# Substitutions in a minibinder against an ArsR-family regulator

The target is an ArsR-family DNA-binding transcriptional regulator from Pseudomonadota.

Target sequence: MNADIMERAADQASELLKALANRHRLLIICQLIDGERSVGELAEFLDLRDSTVSQHLALLRKDGLVSARREAQTIFYSIASEPAREVLKTLYQAFCAPKSARTK

Starting binder sequence: SPSSPEERAAVENRLIDFFVDLLAHLADGFAAWAEARRRGEGPSRRTLRRLEREGRALERQRREIARAMA

The two are predicted to dock like this:
Amino acid sequence: MNADIMERAADQASELLKALANRHRLLIICQLIDGERSVGELAEFLDLRDSTVSQHLALLRKDGLVSARREAQTIFYSIASEPAREVLKTLYQAFCAPKSARTK
Amino acid sequence: SPSSPEERAAVENRLIDFFVDLLAHLADGFAAWAEARRRGEGPSRRTLRRLEREGRALERQRREIARAMA
């Protein structure tokens, strides 16, 4: 019983970390920390094709890490997982935050 | 300490790559643990040695990045 719970938790942790363990996906979801963004905005920031960004967002959505909101003909994405948000906060401080906020 | 925008970008890129590798390593560890428990055994000695070598390689990479940032 406790073994089943811990086993499922380990599988869930592995899936979360694997979804984040890609340079493009990590950078994409880092841009979502402060609010939602469209595919076009993410593609422009990262200098990637819209299709590349969409493929990564589909993977993130499949794992429950982001959610999509349609507004007219545009889809906006935002972070949908609290565990992922906590991991991202750590990484955001390390490489996305203003340099004056970093420590040695 | 990196002084140019190019040098800072290079260090930041190395840090991003380090975090990607660290996240992958941790994911492998949790998966290996879960698989071992499904079989009713602990992780094999080969799996534990592989994870330990990966951990040491990551620690070396972390130290090299820290020195570049100092």
């Amino acid at each position: 019983m406790n073994a089943d719970i811990m086993e499922r938790a380990a599988d869930q942790a592995s899936e979360l970390l694997k979804a984040l363990a890609n340079r493009h996906r990590l950078l994409i979801i880092c841009q979502l920390i402060d609010g939602e963004r469209s595919v076009g905005e993410l593609a422009e920031f990262l200098d990637l094709r819209d299709s590349t960004v969409s493929q990564h967002l589909a993977l993130l959505r499949k794992d429950g890490l982001v959610s999509a909101r349609r507004e007219a003909q545009t889809i906006f994405y935002s972070i949908a997982s609290e565990p992922a948000r906590e991991v991202l906060k750590t990484l955001y401080q390390a490489f996305c935050a203003p340099k004056s906020a970093r420590t040695k | 300490s990196p002084s140019s925008p190019e040098e800072r970008a290079a260090v930041e890129n190395r840090l991003i790559d380090f975090f990607v590798d660290l996240l992958a390593h941790l994911a492998d560890g949790f998966a290996a643990w879960a698989e071992a428990r499904r079989r009713g055994e602990g992780p094999s000695r080969r799996t534990l040695r592989r994870l330990e070598r990966e951990g040491r390689a990551l620690e070396r990479q972390r130290r090299e990045i820290a020195r570049a940032m100092a």

Every structure and change in binding here is computed, not measured.

## A27L and F30V

Are A27L and F30V likely to strengthen binding? No, they probably weaken it greatly. In the starting binder's first helix, A27 lies against target S14, L17 and K18, with a backbone hydrogen bond to S14, while F30 covers target A10, A13, S14 and L17. The variant cannot be placed reliably on the target. Leucine may crowd a close approach, or valine may leave the phenylalanine's patch uncovered.

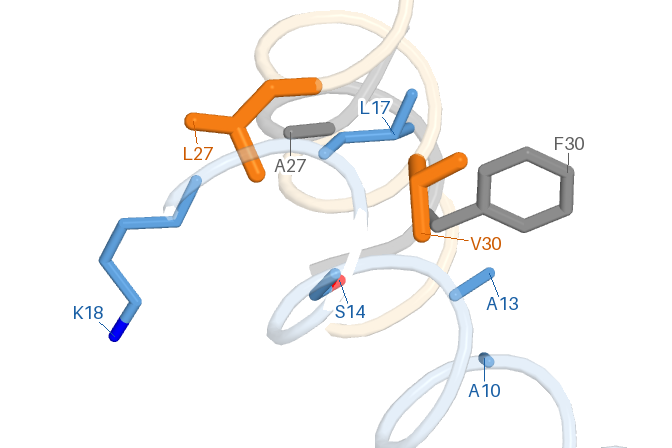
A27L and F30V, old side chains gray and new ones orange, with target A10, A13, S14, L17 and K18 in blue. Throughout, dashed lines are the polar contacts of just the one model drawn; the text counts only contacts that most of the models share.

## L23I and A34H

Compared with the best design so far, does the L23I, A34H variant have improved predicted binding? No, it declines sharply. Isoleucine keeps L23's contacts with target L20 and A21 and adds L17, L26 and L91. Histidine presses on target E7, A10 and D11, which alanine only grazes, and hydrogen-bonds to D11. However, binder A27 loses target S14 and K18, suggesting that the new contacts shift the helix out of place.

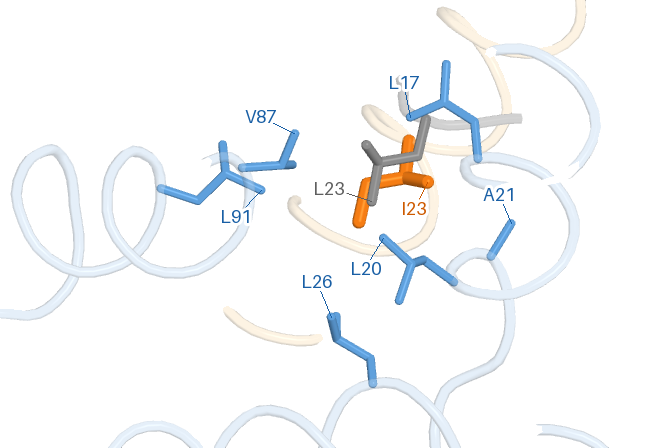
L23I with target L17, L20, A21, L26 and L91.

## F30R and R37Y

Should F30R with R37Y be considered a gain-of-binding variant? No, it is predicted to lose binding heavily. Binder R37 originally rests on target A3, but the variant has no dependable bound model for comparison. Replacing F30's ring with a charge over a largely nonpolar patch is a plausible cause.

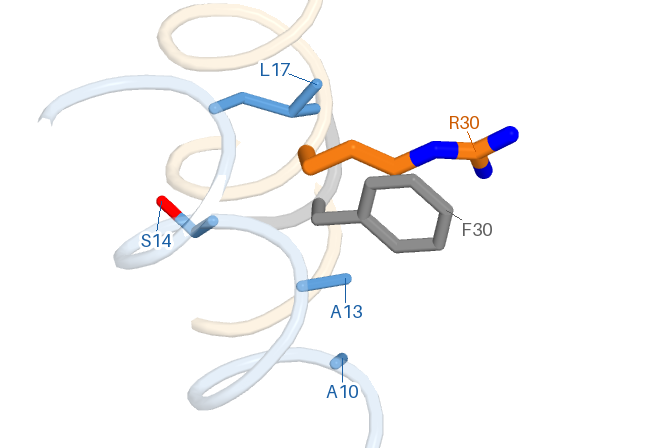
F30R with target A10, A13, S14 and L17.

## V20P and F30Y

Does the V20P, F30Y variant gain or lose affinity? It is expected to lose a great deal. Binder V20 normally nestles against target A21, N22 and R23, and no convincing complex emerges after these substitutions. Proline may distort the helix, or tyrosine's hydroxyl may fit poorly where F30 sits.

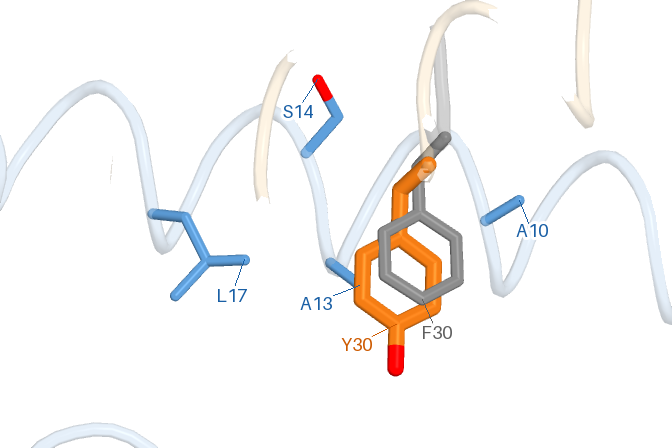
F30Y with target A10, A13, S14 and L17.

## N13S

Is N13S likely to strengthen binding? Yes, it is predicted to, and it is carried forward. Binder N13, in the first helix, hydrogen-bonds to target R23. Serine does too, and adds a backbone hydrogen bond to that arginine, perhaps because its shorter side chain allows a closer approach.

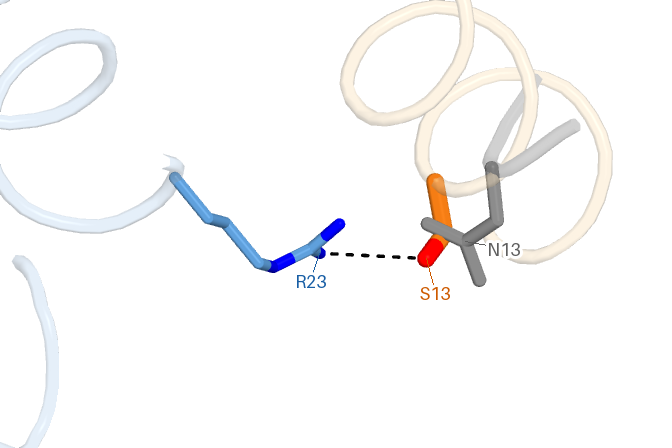
N13S with target R23.

## L23K and F30R

Do L23K and F30R improve binding over the best design so far? No, predicted binding falls steeply. Binder L23 sits among target L20, A21, L26 and L91, so both substitutions put charges where nonpolar side chains meet the target. The cost of stripping water from those charges may explain why the variant finds no clear binding position.

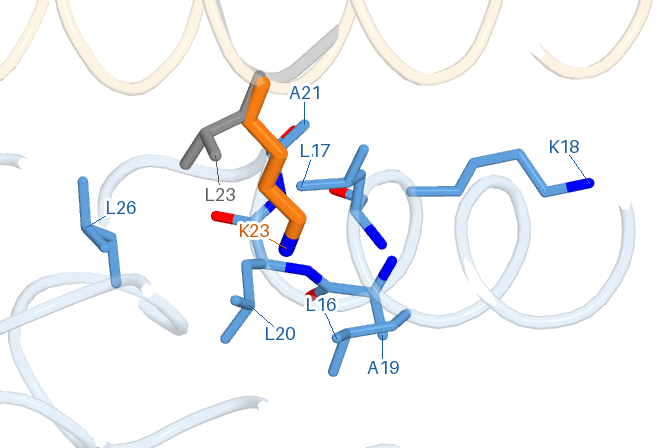
L23K laid onto the earlier design's pose, with target L17, L20, A21 and L26.

## W33Y and M69R

Should W33Y with M69R count as a gain-of-binding variant? Yes, it gains predicted binding, and both substitutions are kept. Tyrosine preserves tryptophan's contacts with target M6 and A10. In the binder's second helix, M69 only brushes target F95, whereas arginine hydrogen-bonds to its backbone. That bond could explain the gain, but neither substitution is tested alone.

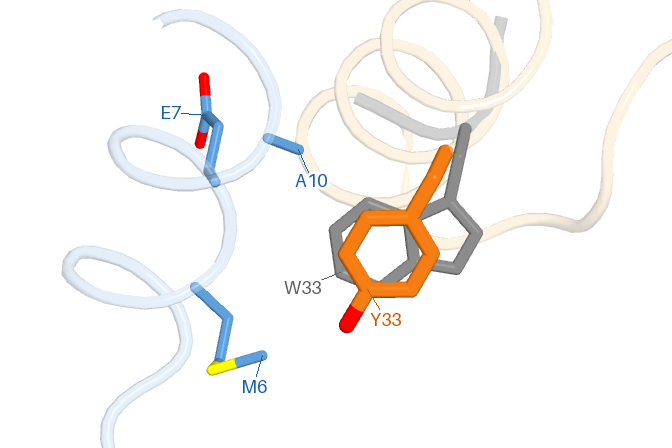
W33Y with target M6, E7 and A10.

## F19K and A31L

Does the F19K, A31L variant gain or lose affinity? Its computed affinity drops sharply. Beforehand, binder F19 contacts target L26, L91, F95 and C96, and binder A31 skims target S14. Afterward, the complex is too uncertain to interpret. Lysine probably suits that hydrophobic cluster poorly, and leucine may lack room.

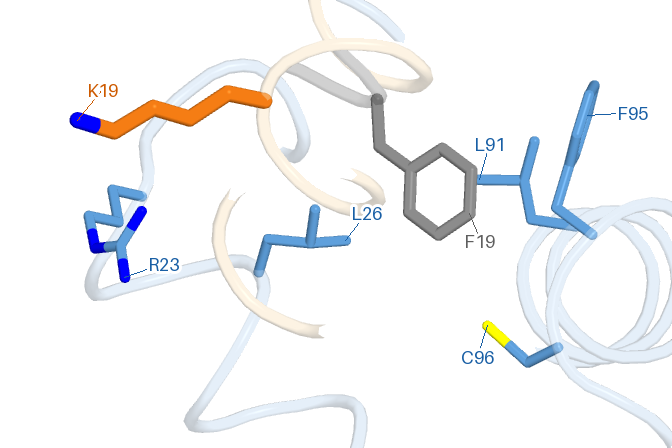
F19K laid onto the earlier design's pose, with target L26, L91, F95 and C96.

## F19L and Q61R

Are F19L and Q61R likely to strengthen binding? Yes, likely, and both join the best design so far. Of F19's target partners, leucine retains only F95, but binder L22 and R62 now also reach F95, and binder R37 gains target M6. A smaller hydrophobic residue may let its neighbours settle closer. Position 61, in the binder's second helix, makes no lasting target contact before or after, though it could contribute indirectly.

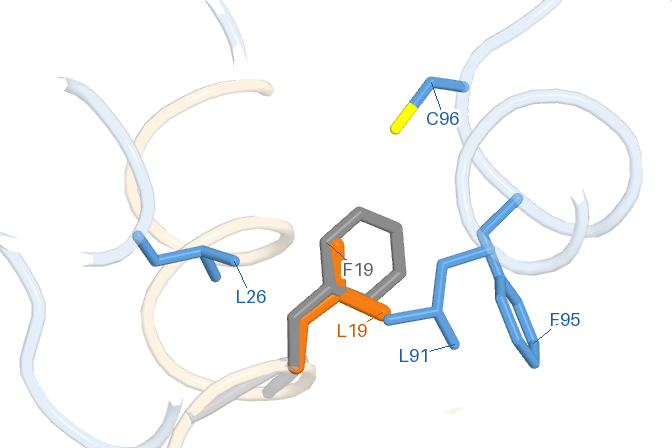
F19L with target L26, L91, F95 and C96.

## A34H and R69I

Does the A34H, R69I variant bind better than the best design so far? No, modelled binding is far weaker. Isoleucine gives up R69's hydrogen bonds to the backbone of target F95 and C96. Histidine leans on target E7 and D11, while binder Y33 loses target A10 and binder R37 loses target A3 and M6. Both the missing bonds and the added bulk may matter.

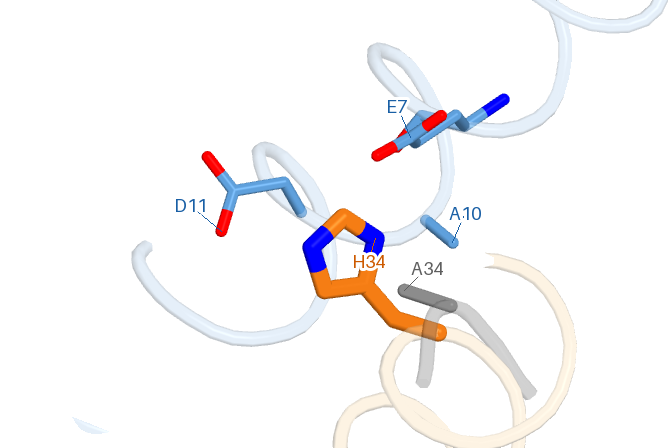
A34H with target E7, A10 and D11.

## L23W and R37I

Should L23W with R37I be considered a gain-of-binding variant? No, a large loss is predicted. Tryptophan trades target A21 for L17, and isoleucine adds target E7 to R37's contacts. Elsewhere, binder I16 loses target L27, binder F18 loses target F95, and binder R69 loses its hydrogen bond to target C96. The bulky ring may wedge the surfaces apart.

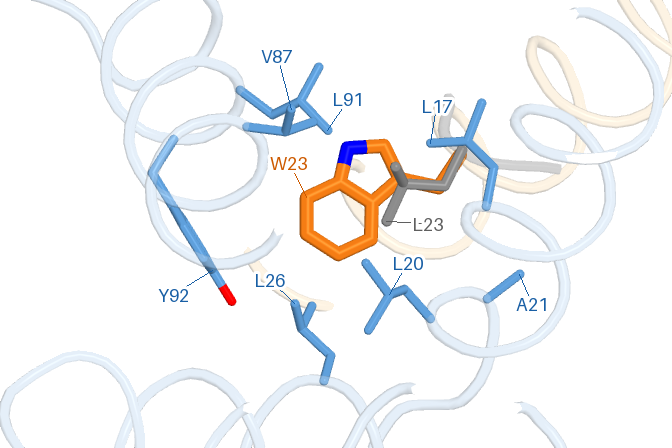
L23W with target L17, L20, A21, L26 and L91.

## R37E

Does R37E gain or lose affinity? Neither; predicted affinity is about the same, and R37 stays. Glutamate touches target E7 instead of A3 and M6, and binder R69 no longer rests against target C96. Tolerance of a charge reversal suggests that binder position 37 contributes little.

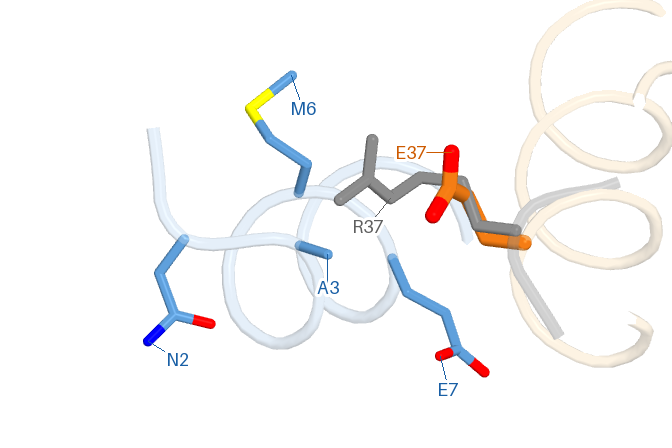
R37E with target A3, M6 and E7.

## I16Y and R38K

Are I16Y and R38K likely to strengthen binding? No, they probably weaken it severely. Binder I16 touches target R23 and L27, while tyrosine keeps only L27. Lysine still meets target E7 but lacks R38's salt bridges to E7 and D11. Positive charge alone may not replace arginine's reach and forked tip, although either substitution could drive the loss.

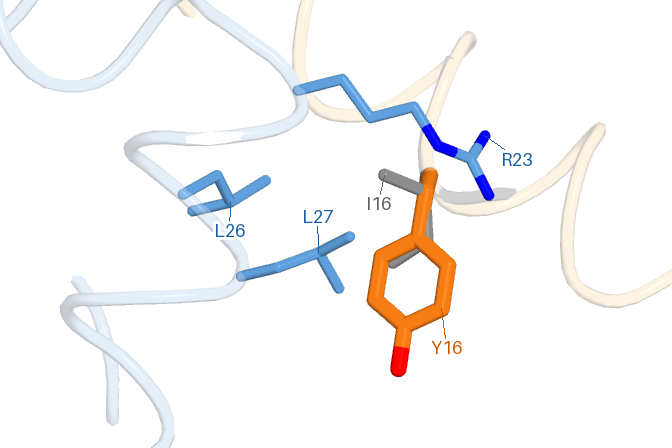
I16Y with target R23, L26 and L27.

## L19R and F30I

Compared with the best design so far, do L19R and F30I improve binding? No, it is expected to decline greatly. Without a trustworthy bound structure, any explanation is tentative. Arginine brings charge to L19's place against target F95, and branched isoleucine may not reproduce F30's flat cover over the target helix.

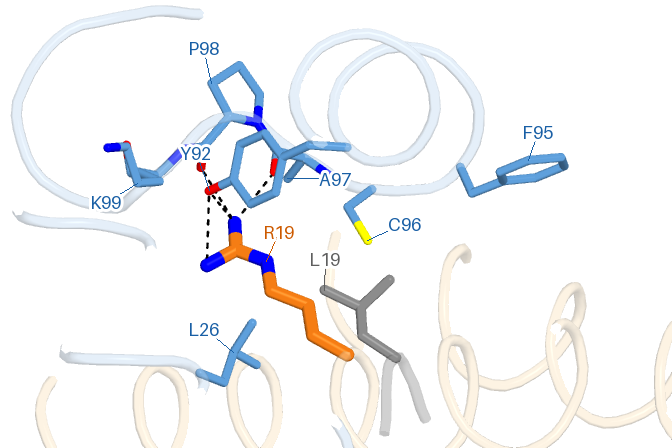
L19R with target L26, Y92, F95 and C96.

## L19V and R38G

Should L19V with R38G count as a gain-of-binding variant? No, it loses predicted binding. Valine contacts target L26 and L91 instead of F95, and glycine removes the salt bridges to target E7 and D11. Binder A34 gains target A10, but binder R37 slips off target M6. The missing bridges are a possible cause, as is glycine's tendency to loosen helices.

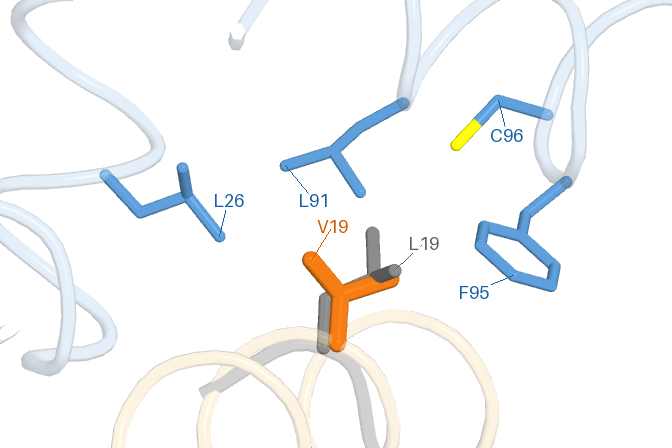
L19V with target L26, L91, F95 and C96.

## A34L and R38S

Does the A34L, R38S variant gain or lose affinity? The computed loss is large. Leucine sits against target E7, A10 and D11, but serine forfeits R38's salt bridges. Binder A27 stops packing against target S14, and binder R37 leaves target A3 and M6. Nonpolar bulk seems a poor exchange for charge pairing on this acidic patch.

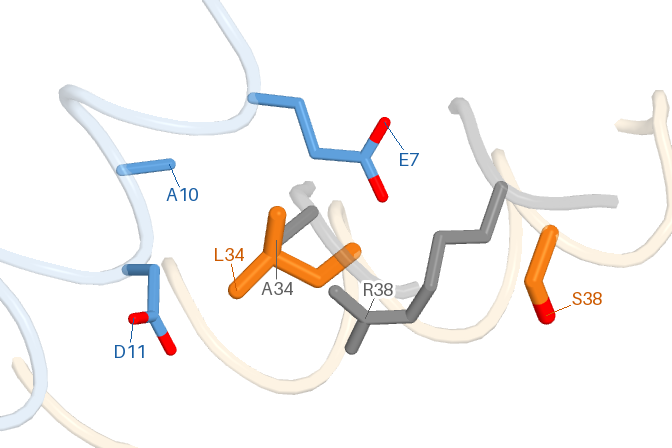
A34L and R38S with target E7, A10 and D11.

## V20D

Is V20D likely to strengthen binding? No, it probably weakens it drastically. Valine fits against target A21, N22 and R23, whereas aspartate yields no reliable docked arrangement. Despite the nearby target arginine, this site appears to favor nonpolar packing over a negative charge.

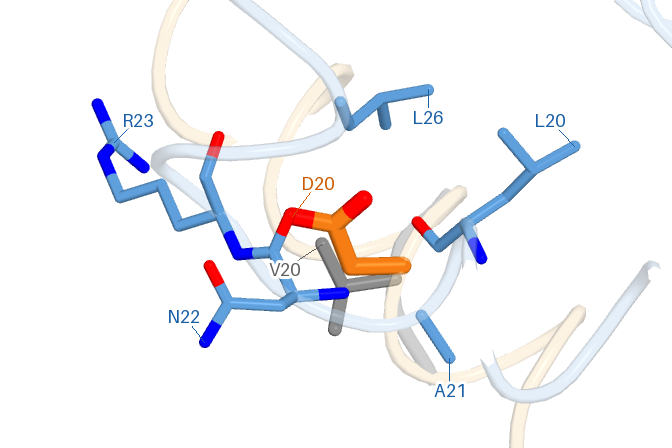
V20D laid onto the earlier design's pose, with target A21, N22 and R23.

## R37A and R69F

Does the R37A, R69F variant improve on the best design so far? No, predicted binding declines. Alanine loses target A3 and M6 and scarcely reaches E7. Phenylalanine cannot supply R69's hydrogen bonds and finds no stable target contact. Since R37E is tolerated, R69F is the likelier cause, though it is not isolated.

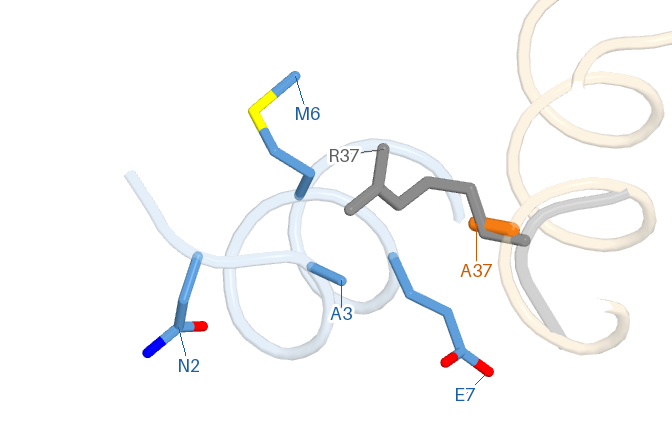
R37A with target A3, M6 and E7.

## What the target wants from a binder

The best design overall carries N13S, F19L, W33Y, Q61R and M69R, and is predicted to bind far better than the starting design.

Final binder sequence: SPSSPEERAAVESRLIDFLVDLLAHLADGFAAYAEARRRGEGPSRRTLRRLEREGRALERRRREIARARA

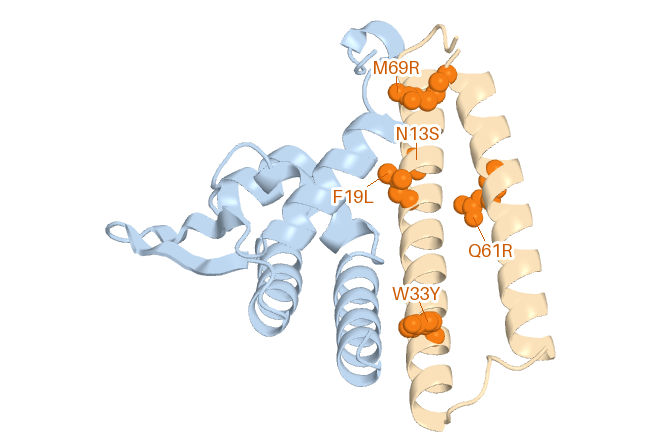
The final complex, target pale blue and binder pale orange, with side chains that differ from the start as orange spheres.

The predictions favor a hydrophobic stripe along the binder's first helix. It places I16 against target R23 and L27, V20 against target A21 to R23, L23 among the target's leucines, and F30 across target A10 to L17. Binder L19 and its neighbours gather around target F95, aromatic Y33 covers target M6 and A10, and small alanines appear to suit binder positions 27 and 34.

Around that stripe, the predictions favor specific polar partners: binder S13 hydrogen-bonding to target R23, binder D17 forming a salt bridge with the same arginine, binder R38 pairing with target E7 and D11, and binder R69 reaching the target backbone at F95 and C96.

They argue against charge at binder positions 19, 20, 23 and 30, extra bulk at 23, 27 and 34, proline within the helix, and replacing F30, R38 or R69. Apart from V20D, these warnings rest on paired substitutions, so each position's share remains uncertain.